# Designing a minibinder for tubulin-specific chaperone A

Our target is tubulin-specific chaperone A from Hexapoda: MSDPRLRQLTIKTGVVKRLSKEKTVYEKEVVTQRNRIDKLKTEGADDHVLRKQEEVLQESMMMVPDCQRRLAKAFEELTEMIKNEEELKESDQYKAAVAVLEDAKVNLPH

Our starting design is a 90-residue minibinder: DEETVEEDEAEEARIDELVERIYELFSEVIQGGPAETRPAFREILELIGQIEEVHGEDEEALAFAERQRARMRRLAERYPEFRGIYEALQ

This is the structural model for those sequences.
């Protein structure tokens, strides 16, 4: 018996999980690129090289707030579903959603 | 009805695998040079295509794929030596 709410829980949980990971990925890219640029400056790299690397850094940096906005929206939608579907609380999908929401809080501003 | 739940979980896991591989490939593009970019762009486009064809009813997966295409385009525009690679793969 397929309950469409269980499918929706699975989908929305996956969205939160994927966006939380995506934000972490971009944050790591920013740190890595900042360190690379600092090293290049210390080594006296020419301006053309530094400008290209700064543009790559800016590209990674703009992905972070965009991903955070998407994550916040997905988080709110899954949270609302958890509140509205307490009938499903014994299901594995509901329990997984709760766990993913707790993990994702690390990636959201307070 | 457990079979339907398992199918949904398997589909999510497959999407996750494709997504994680795309992240690894972009890391290679960002940290590497032109020689690393050509095979990475090719594989990223193949993985995006799999998401679009196989998981096209998952709106967030499609949105993810579109974000990755835009990202590749911006990277290719910033590095002229990569532009030919990107255009040849279209």
């Amino acid at each position: 018996m397929s309950d469409p709410r269980l499918r929706q829980l699975t989908i929305k949980t996956g969205v939160v999980k994927r966006l939380s990971k995506e934000k972490t990925v971009y944050e790591k890219e920013v740190v890595t690129q900042r360190n690379r640029i600092d090293k290049l400056k210390t080594e006296g790299a020419d301006d053309h090289v530094l400008r290209k690397q700064e543009e790559v850094l800016q590209e990674s940096m703009m992905m972070v707030p965009d991903c955070q906005r998407r994550l916040a929206k997905a988080f709110e939608e899954l949270t609302e579903m958890i509140k509205n579907e307490e009938e499903l609380k014994e299901s594995d999908q509901y329990k997984a959603a709760v766990a993913v929401l707790e993990d994702a809080k690390v990636n959201l501003p307070h | 009805d457990e079979e339907t739940v398992e199918e949904d979980e398997a589909e999510e896991a497959r999407i996750d695998e494709l997504v994680e591989r795309i992240y690894e490939l972009f890391s290679e593009v960002i940290q590497g040079g032109p020689a690393e970019t050509r095979p990475a762009f090719r594989e990223i486009l193949e993985l995006i295509g799999q998401i679009e064809e196989v998981h096209g009813e998952d709106e967030e997966a499609l949105a993810f794929a579109e974000r990755q295409r835009a990202r590749m385009r911006r990277l290719a525009e910033r590095y002229p030596e990569f532009r030919g690679i990107y255009e040849a793969l279209q």

The site is mostly helical and highly charged. The target offers basic side chains, including Arg7, Arg18 and Lys21, to the binder's first helix, and acidic ones, including Glu22, Glu29 and Glu59, to its third. Every structure here is computed, and every binding outcome is inferred from those models rather than measured. Each mutant is built on the best design so far, the incumbent, and compared with it.

## The binder's amino terminus

Mutant p.Glu9Asp is predicted to preserve affinity. Position 9 lies in the binder's first helix, and neither acid makes a lasting contact with the target. Elsewhere, binder Glu81 gains a salt bridge to target Lys52, but the starting design remains the incumbent.

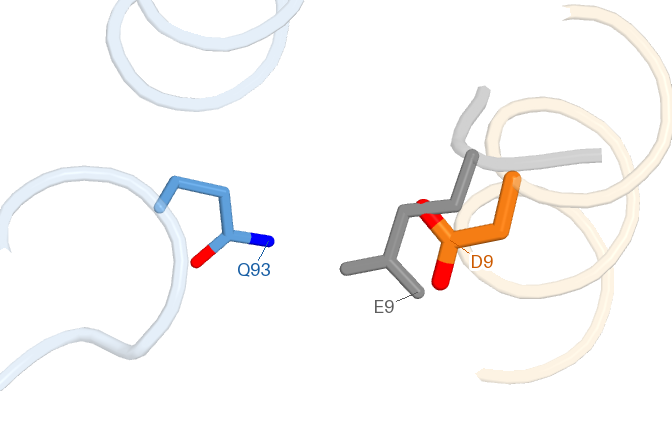
Here is p.Glu9Asp with target Gln93, with the old side chain in gray, the new one in orange and the target residue in blue. In every panel, a dashed line is a polar contact in that particular model; a bond that most other predictions lack is treated as absent in the text.

Now take the binder carrying p.Asp1Pro, which matches the incumbent in predicted binding. Binder Asp1 rests against target Ser2, and proline rests against target Met1 instead. Trading one terminal contact for another seems to matter little, so we keep aspartate.

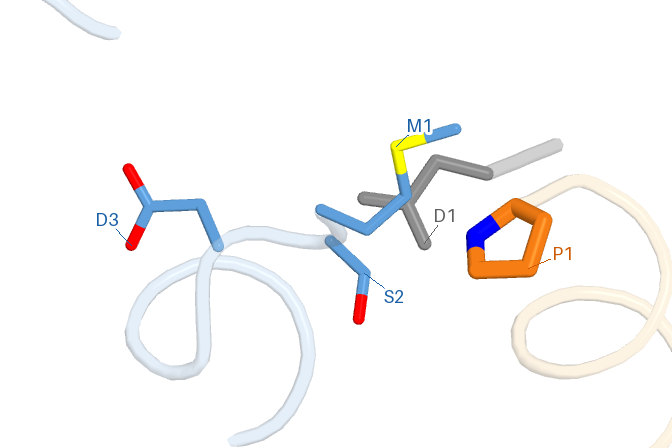
Substitution p.Asp1Pro appears with target Met1, Ser2 and Asp3.

With p.Asp1Arg, the complex is expected to form about as readily. Arginine gives up target Ser2 and only grazes Met1. Even a charge reversal is tolerated, suggesting that this tip contributes little. The incumbent stays.

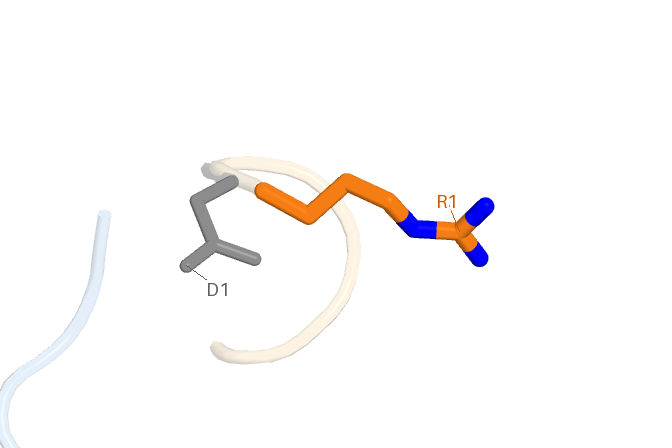
For p.Asp1Arg, the old binder is laid onto the new pose.

## The middle of the third helix

Swap in p.Arg71Phe and we get a far weaker predicted binder. Binder Arg71 forms salt bridges with target Glu29 and Glu59, hydrogen-bonds to Ser60 and lies against Met63. Phenylalanine keeps only the methionine contact, and binder Asp58 also loses its bridge to target Arg18. A neutral ring probably cannot satisfy this acidic patch, and we keep arginine.

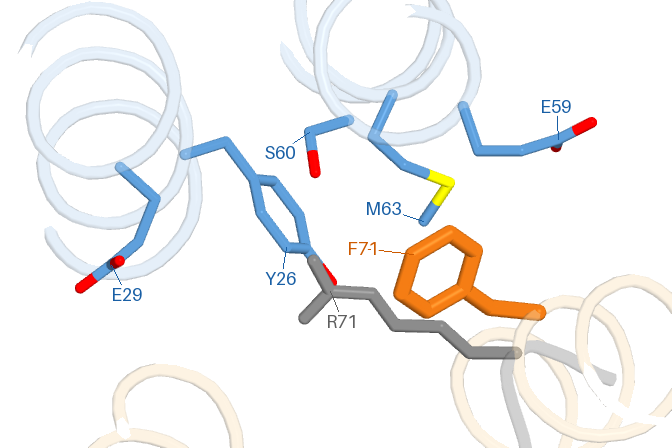
Substitution p.Arg71Phe appears with target Tyr26, Glu29, Glu59, Ser60 and Met63.

The prediction for p.Arg71Leu is that it greatly weakens binding. Leucine touches target Tyr26 and keeps none of arginine's partners. The pose shifts, and binder Phe64 comes away from target Glu22. Hydrophobic contact again seems a poor replacement for charge pairing, so this mutant is dropped.

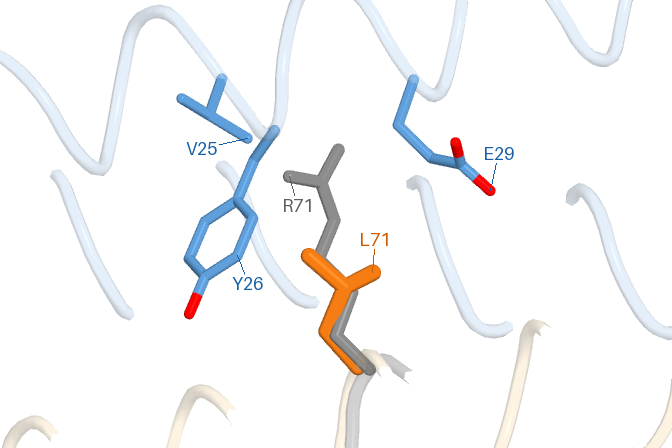
Substitution p.Arg71Leu appears with target Val25, Tyr26 and Glu29, the old binder laid onto the new pose.

Against the incumbent, p.Arg67Asp loses heavily on predicted binding. Binder Arg67, a turn earlier in the helix, bridges to target Glu22 while lying against the like-charged target Arg70. Aspartate pairs with that arginine but sits close to target Glu22 and Asp66. Repulsion from those acids plausibly outweighs the new bridge, and we set it aside.

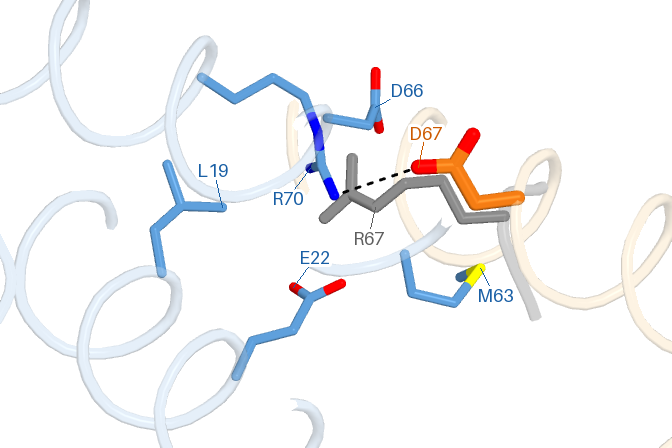
Substitution p.Arg67Asp appears with target Leu19, Glu22, Met63, Asp66 and Arg70.

Mutant p.Arg67Asn is computed to preserve affinity. Asparagine gives up the bridge to target Glu22 and hydrogen-bonds to target Asp66. Salt bridges appear elsewhere, including one from binder Glu60 to target Arg70. So a positive charge seems dispensable here, although a tie leaves the incumbent in place.

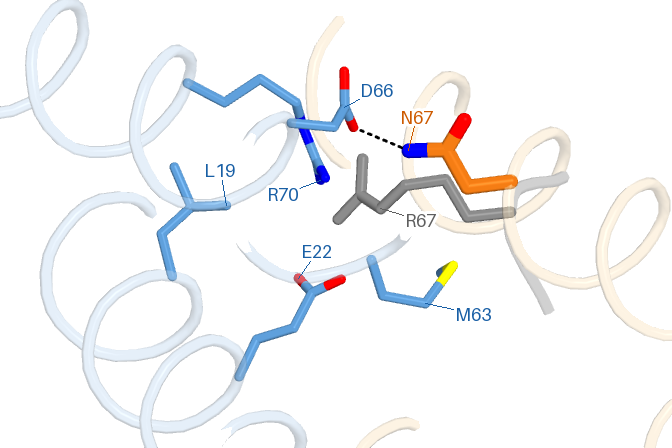
Substitution p.Arg67Asn appears with target Leu19, Glu22, Met63, Asp66 and Arg70.

## Along the first helix

Consider the binder carrying p.Tyr23Arg, which underperforms the incumbent in modelled binding. Binder Tyr23 lies across target Lys21, Glu22 and Val25. Arginine keeps those neighbors and adds a hydrogen bond to the backbone of target Arg18, so the contacts alone do not explain the loss. Perhaps the ring fits this surface better. Tyrosine stays.

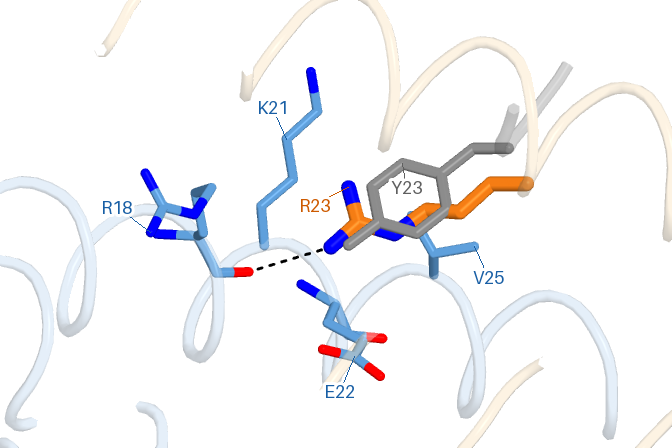
Substitution p.Tyr23Arg appears with target Arg18, Lys21, Glu22 and Val25.

With p.Thr4Arg, the complex is predicted to form about as readily. Binder Thr4 touches target Ser2, whereas arginine sits near target Arg7. The like charges carry no evident cost, possibly because the end of the helix can adjust. We keep threonine.

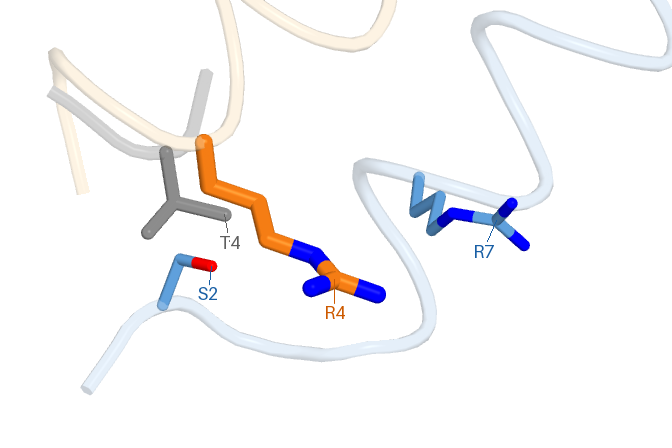
Substitution p.Thr4Arg appears with target Ser2 and Arg7.

## Along the third helix

Put in p.Arg74Gly and the design ends up a weaker binder in the model. Binder Arg74 bridges to target Glu59 and leans on Met62, while glycine holds on to neither. Glycine may also destabilize the helix, and we cannot separate the two effects. Arginine stays.

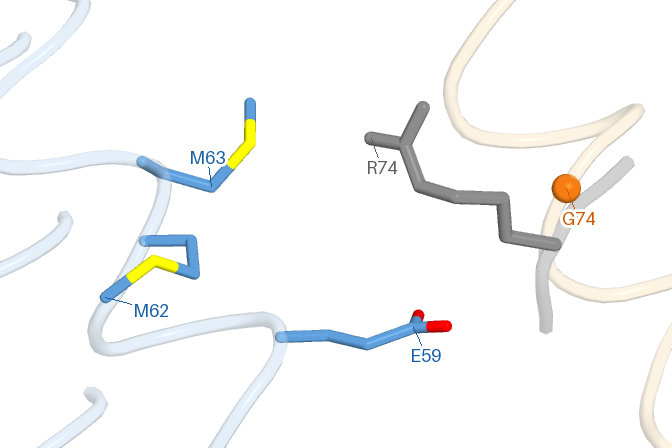
Substitution p.Arg74Gly appears with target Glu59, Met62 and Met63.

The expectation for p.Arg67Trp is that it sharply weakens binding. Tryptophan lies against target Met63, Asp66 and Arg70, without arginine's bridge to Glu22. Remember that asparagine loses that bridge harmlessly, so the likelier problem is a bulky ring among charged neighbors. The incumbent holds.

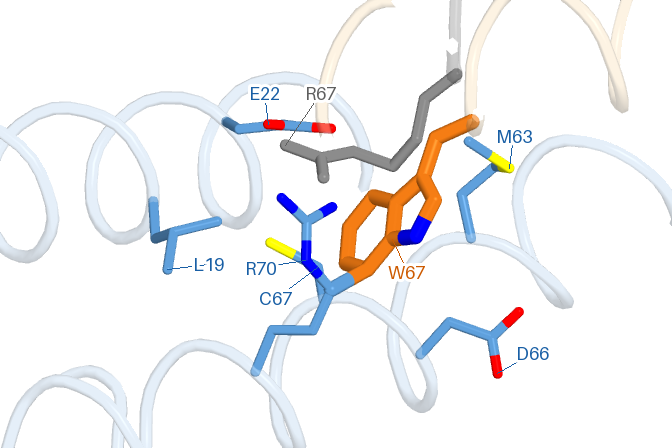
Substitution p.Arg67Trp appears with target Leu19, Glu22, Met63, Asp66, Cys67 and Arg70.

Against the incumbent, p.Arg78His roughly ties on predicted binding. Binder Arg78 rests on target Glu55, while histidine only brushes Glu55 and Glu59. Binder Asp16 also loses its bridge to target Arg18. Neither original contact appears decisive, and the substitution is not carried forward.

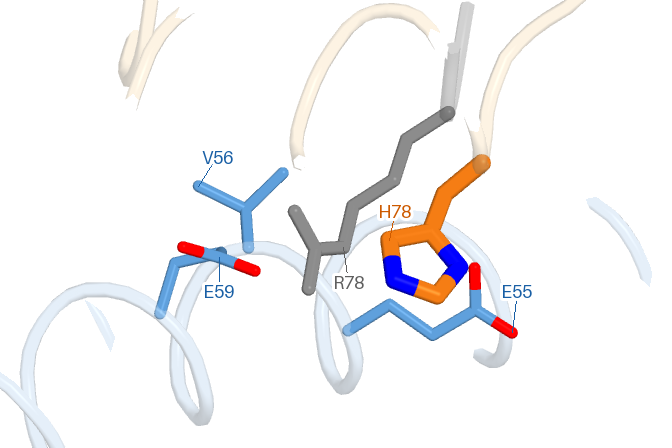
Substitution p.Arg78His appears with target Glu55, Val56 and Glu59.

## Around target Arg7 and Arg36

Mutant p.Glu11Arg is predicted to enhance affinity and becomes the incumbent. Binder Glu11, in the first helix, has no stable target partner, and arginine lands near target Arg7, which by itself cannot explain a gain. The benefit may be indirect: binder Glu57 now bridges to that target arginine, while binder Glu12 and Asp16 settle against target Ile11 and Arg18, respectively.

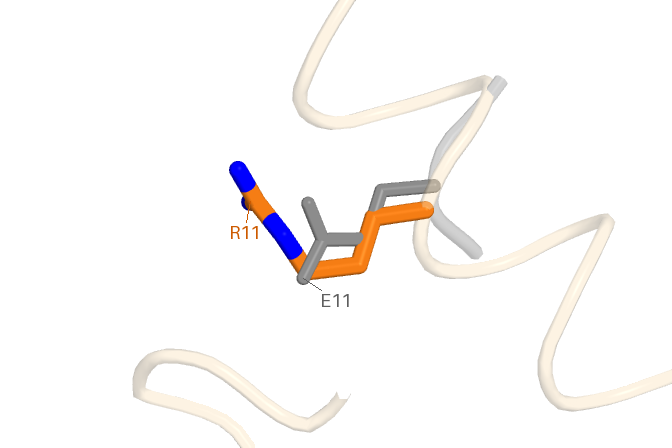
This close-up shows p.Glu11Arg.

Now take that binder with p.Gly33Glu added, which outperforms the incumbent in computed binding. Binder Gly33, in the loop after the first helix, makes no persistent target contact. Glutamate reaches target Arg36, and this salt bridge probably helps. Meanwhile binder Arg78 gains polar contacts with target Lys52 and Glu55, and binder Arg71 loses its hydrogen bond to target Ser60. We carry both substitutions forward.

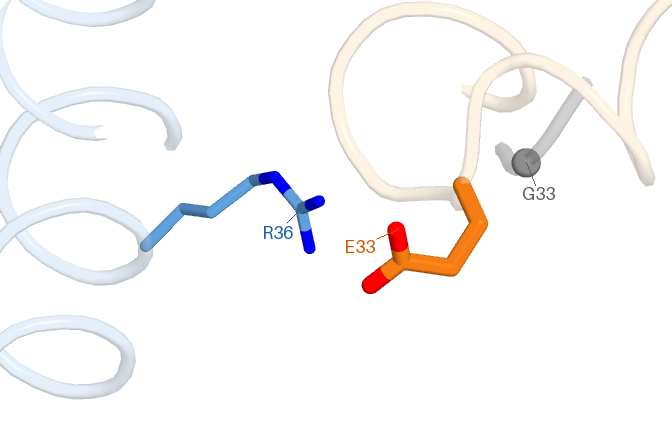
Substitution p.Gly33Glu appears with target Arg36.

## Across both contact helices

With p.Arg71Glu, the complex is expected to form far less readily. In the incumbent, binder Arg71 pairs with target Glu29 and touches Met63. The mutant adopts a different pose, where glutamate bridges to target Arg18 and Arg70, close to Glu22. The original acidic patch presumably repels it, and we keep arginine.

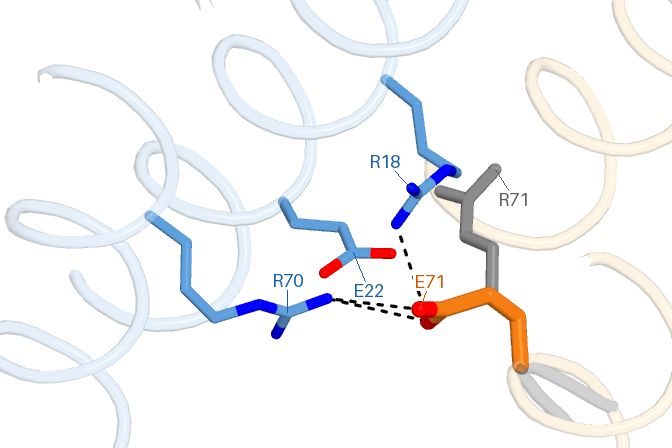
Substitution p.Arg71Glu appears with target Arg18, Glu22 and Arg70, the old binder laid onto the new pose.

Swap in p.Asp16Glu and the design is predicted to bind much like the incumbent. In the first helix, binder Asp16 bridges to target Arg18. The longer acid still touches that residue but pairs with target Lys17. This looks like an even exchange, so aspartate stays.

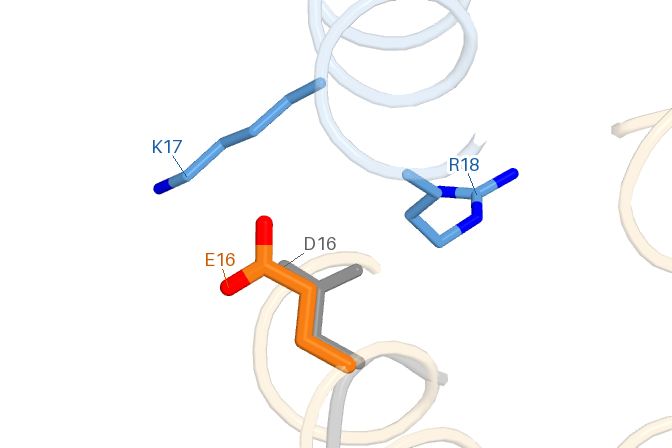
Substitution p.Asp16Glu appears with target Lys17 and Arg18.

The prediction for p.Thr4Ser is that it leaves binding about unchanged. Without threonine's methyl group, the binder residue no longer holds its contact with target Ser2. As with arginine here, that loss seems unimportant, and the incumbent remains.

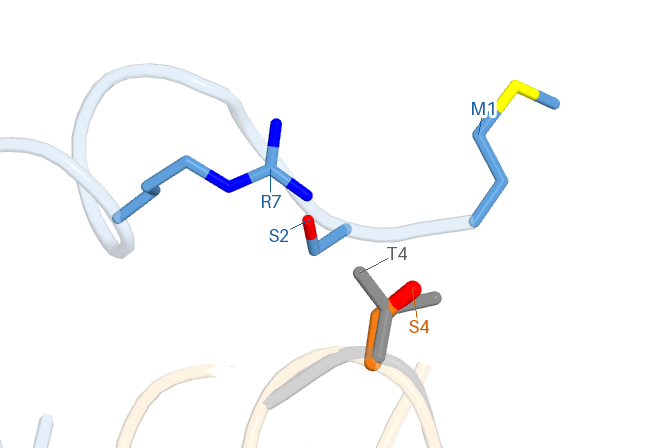
Substitution p.Thr4Ser appears with target Met1, Ser2 and Arg7.

Against the incumbent, p.Glu20Pro loses on modelled binding. Binder Glu20 forms a salt bridge with target Lys21, whereas proline finds no lasting partner. Proline also lacks the backbone hydrogen-bond donor that a helix uses, so distortion of the first helix may contribute. We keep glutamate.

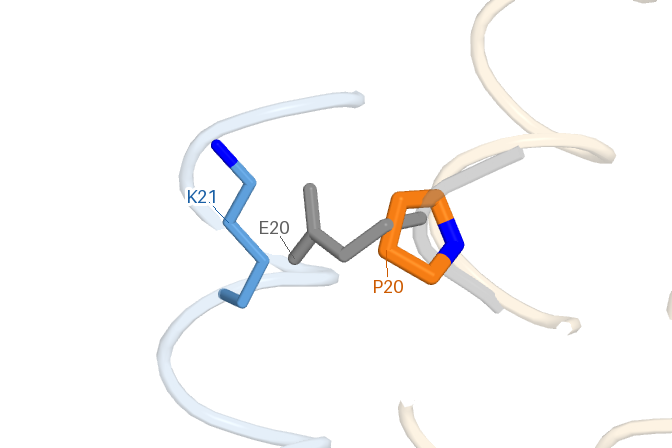
Substitution p.Glu20Pro appears with target Lys21.

Mutant p.Arg71Asn is computed to lower affinity greatly and is dropped. Asparagine hydrogen-bonds to target Tyr26 but gives up arginine's contacts with Glu29 and Met63. Binder Glu20 also loses its bridge to target Lys21. Polarity without reach or positive charge appears insufficient here.

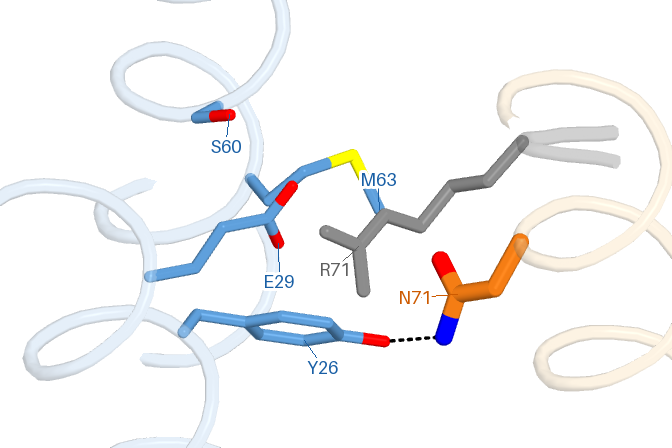
Substitution p.Arg71Asn appears with target Tyr26, Glu29, Ser60 and Met63.

## The interface as a whole

The best design is p.Glu11Arg + p.Gly33Glu, predicted to bind far better than the start, with a confidently modelled interface: DEETVEEDEAREARIDELVERIYELFSEVIQGEPAETRPAFREILELIGQIEEVHGEDEEALAFAERQRARMRRLAERYPEFRGIYEALQ

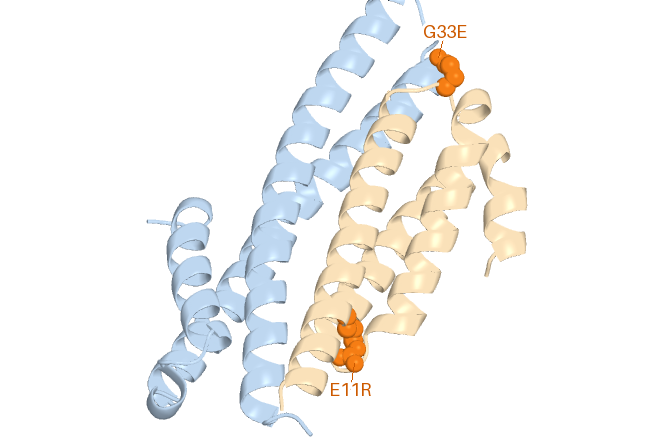
The final complex shows the target in pale blue and the binder in pale orange, with side chains that differ from the start as orange spheres.

So what does this target want? Above all, the predictions favor a long, positive side chain at binder position 71, facing target Glu29 and Met63. Aromatic, aliphatic, acidic and neutral polar replacements for that arginine all fare far worse. They also favor binder Arg74 against target Glu59, the ring of binder Tyr23 over target Glu22 and Val25, and binder acids at 20 and 33 for target Lys21 and Arg36. Arginine is preferred to glutamate at binder position 11, perhaps indirectly.

Binder position 67 accepts arginine or asparagine, while positions 1, 4, 9, 16 and 78 tolerate the substitutions tried. The predictions argue against aspartate or tryptophan at 67, and against trading the helical salt bridges at 74 and 20 for glycine and proline, respectively.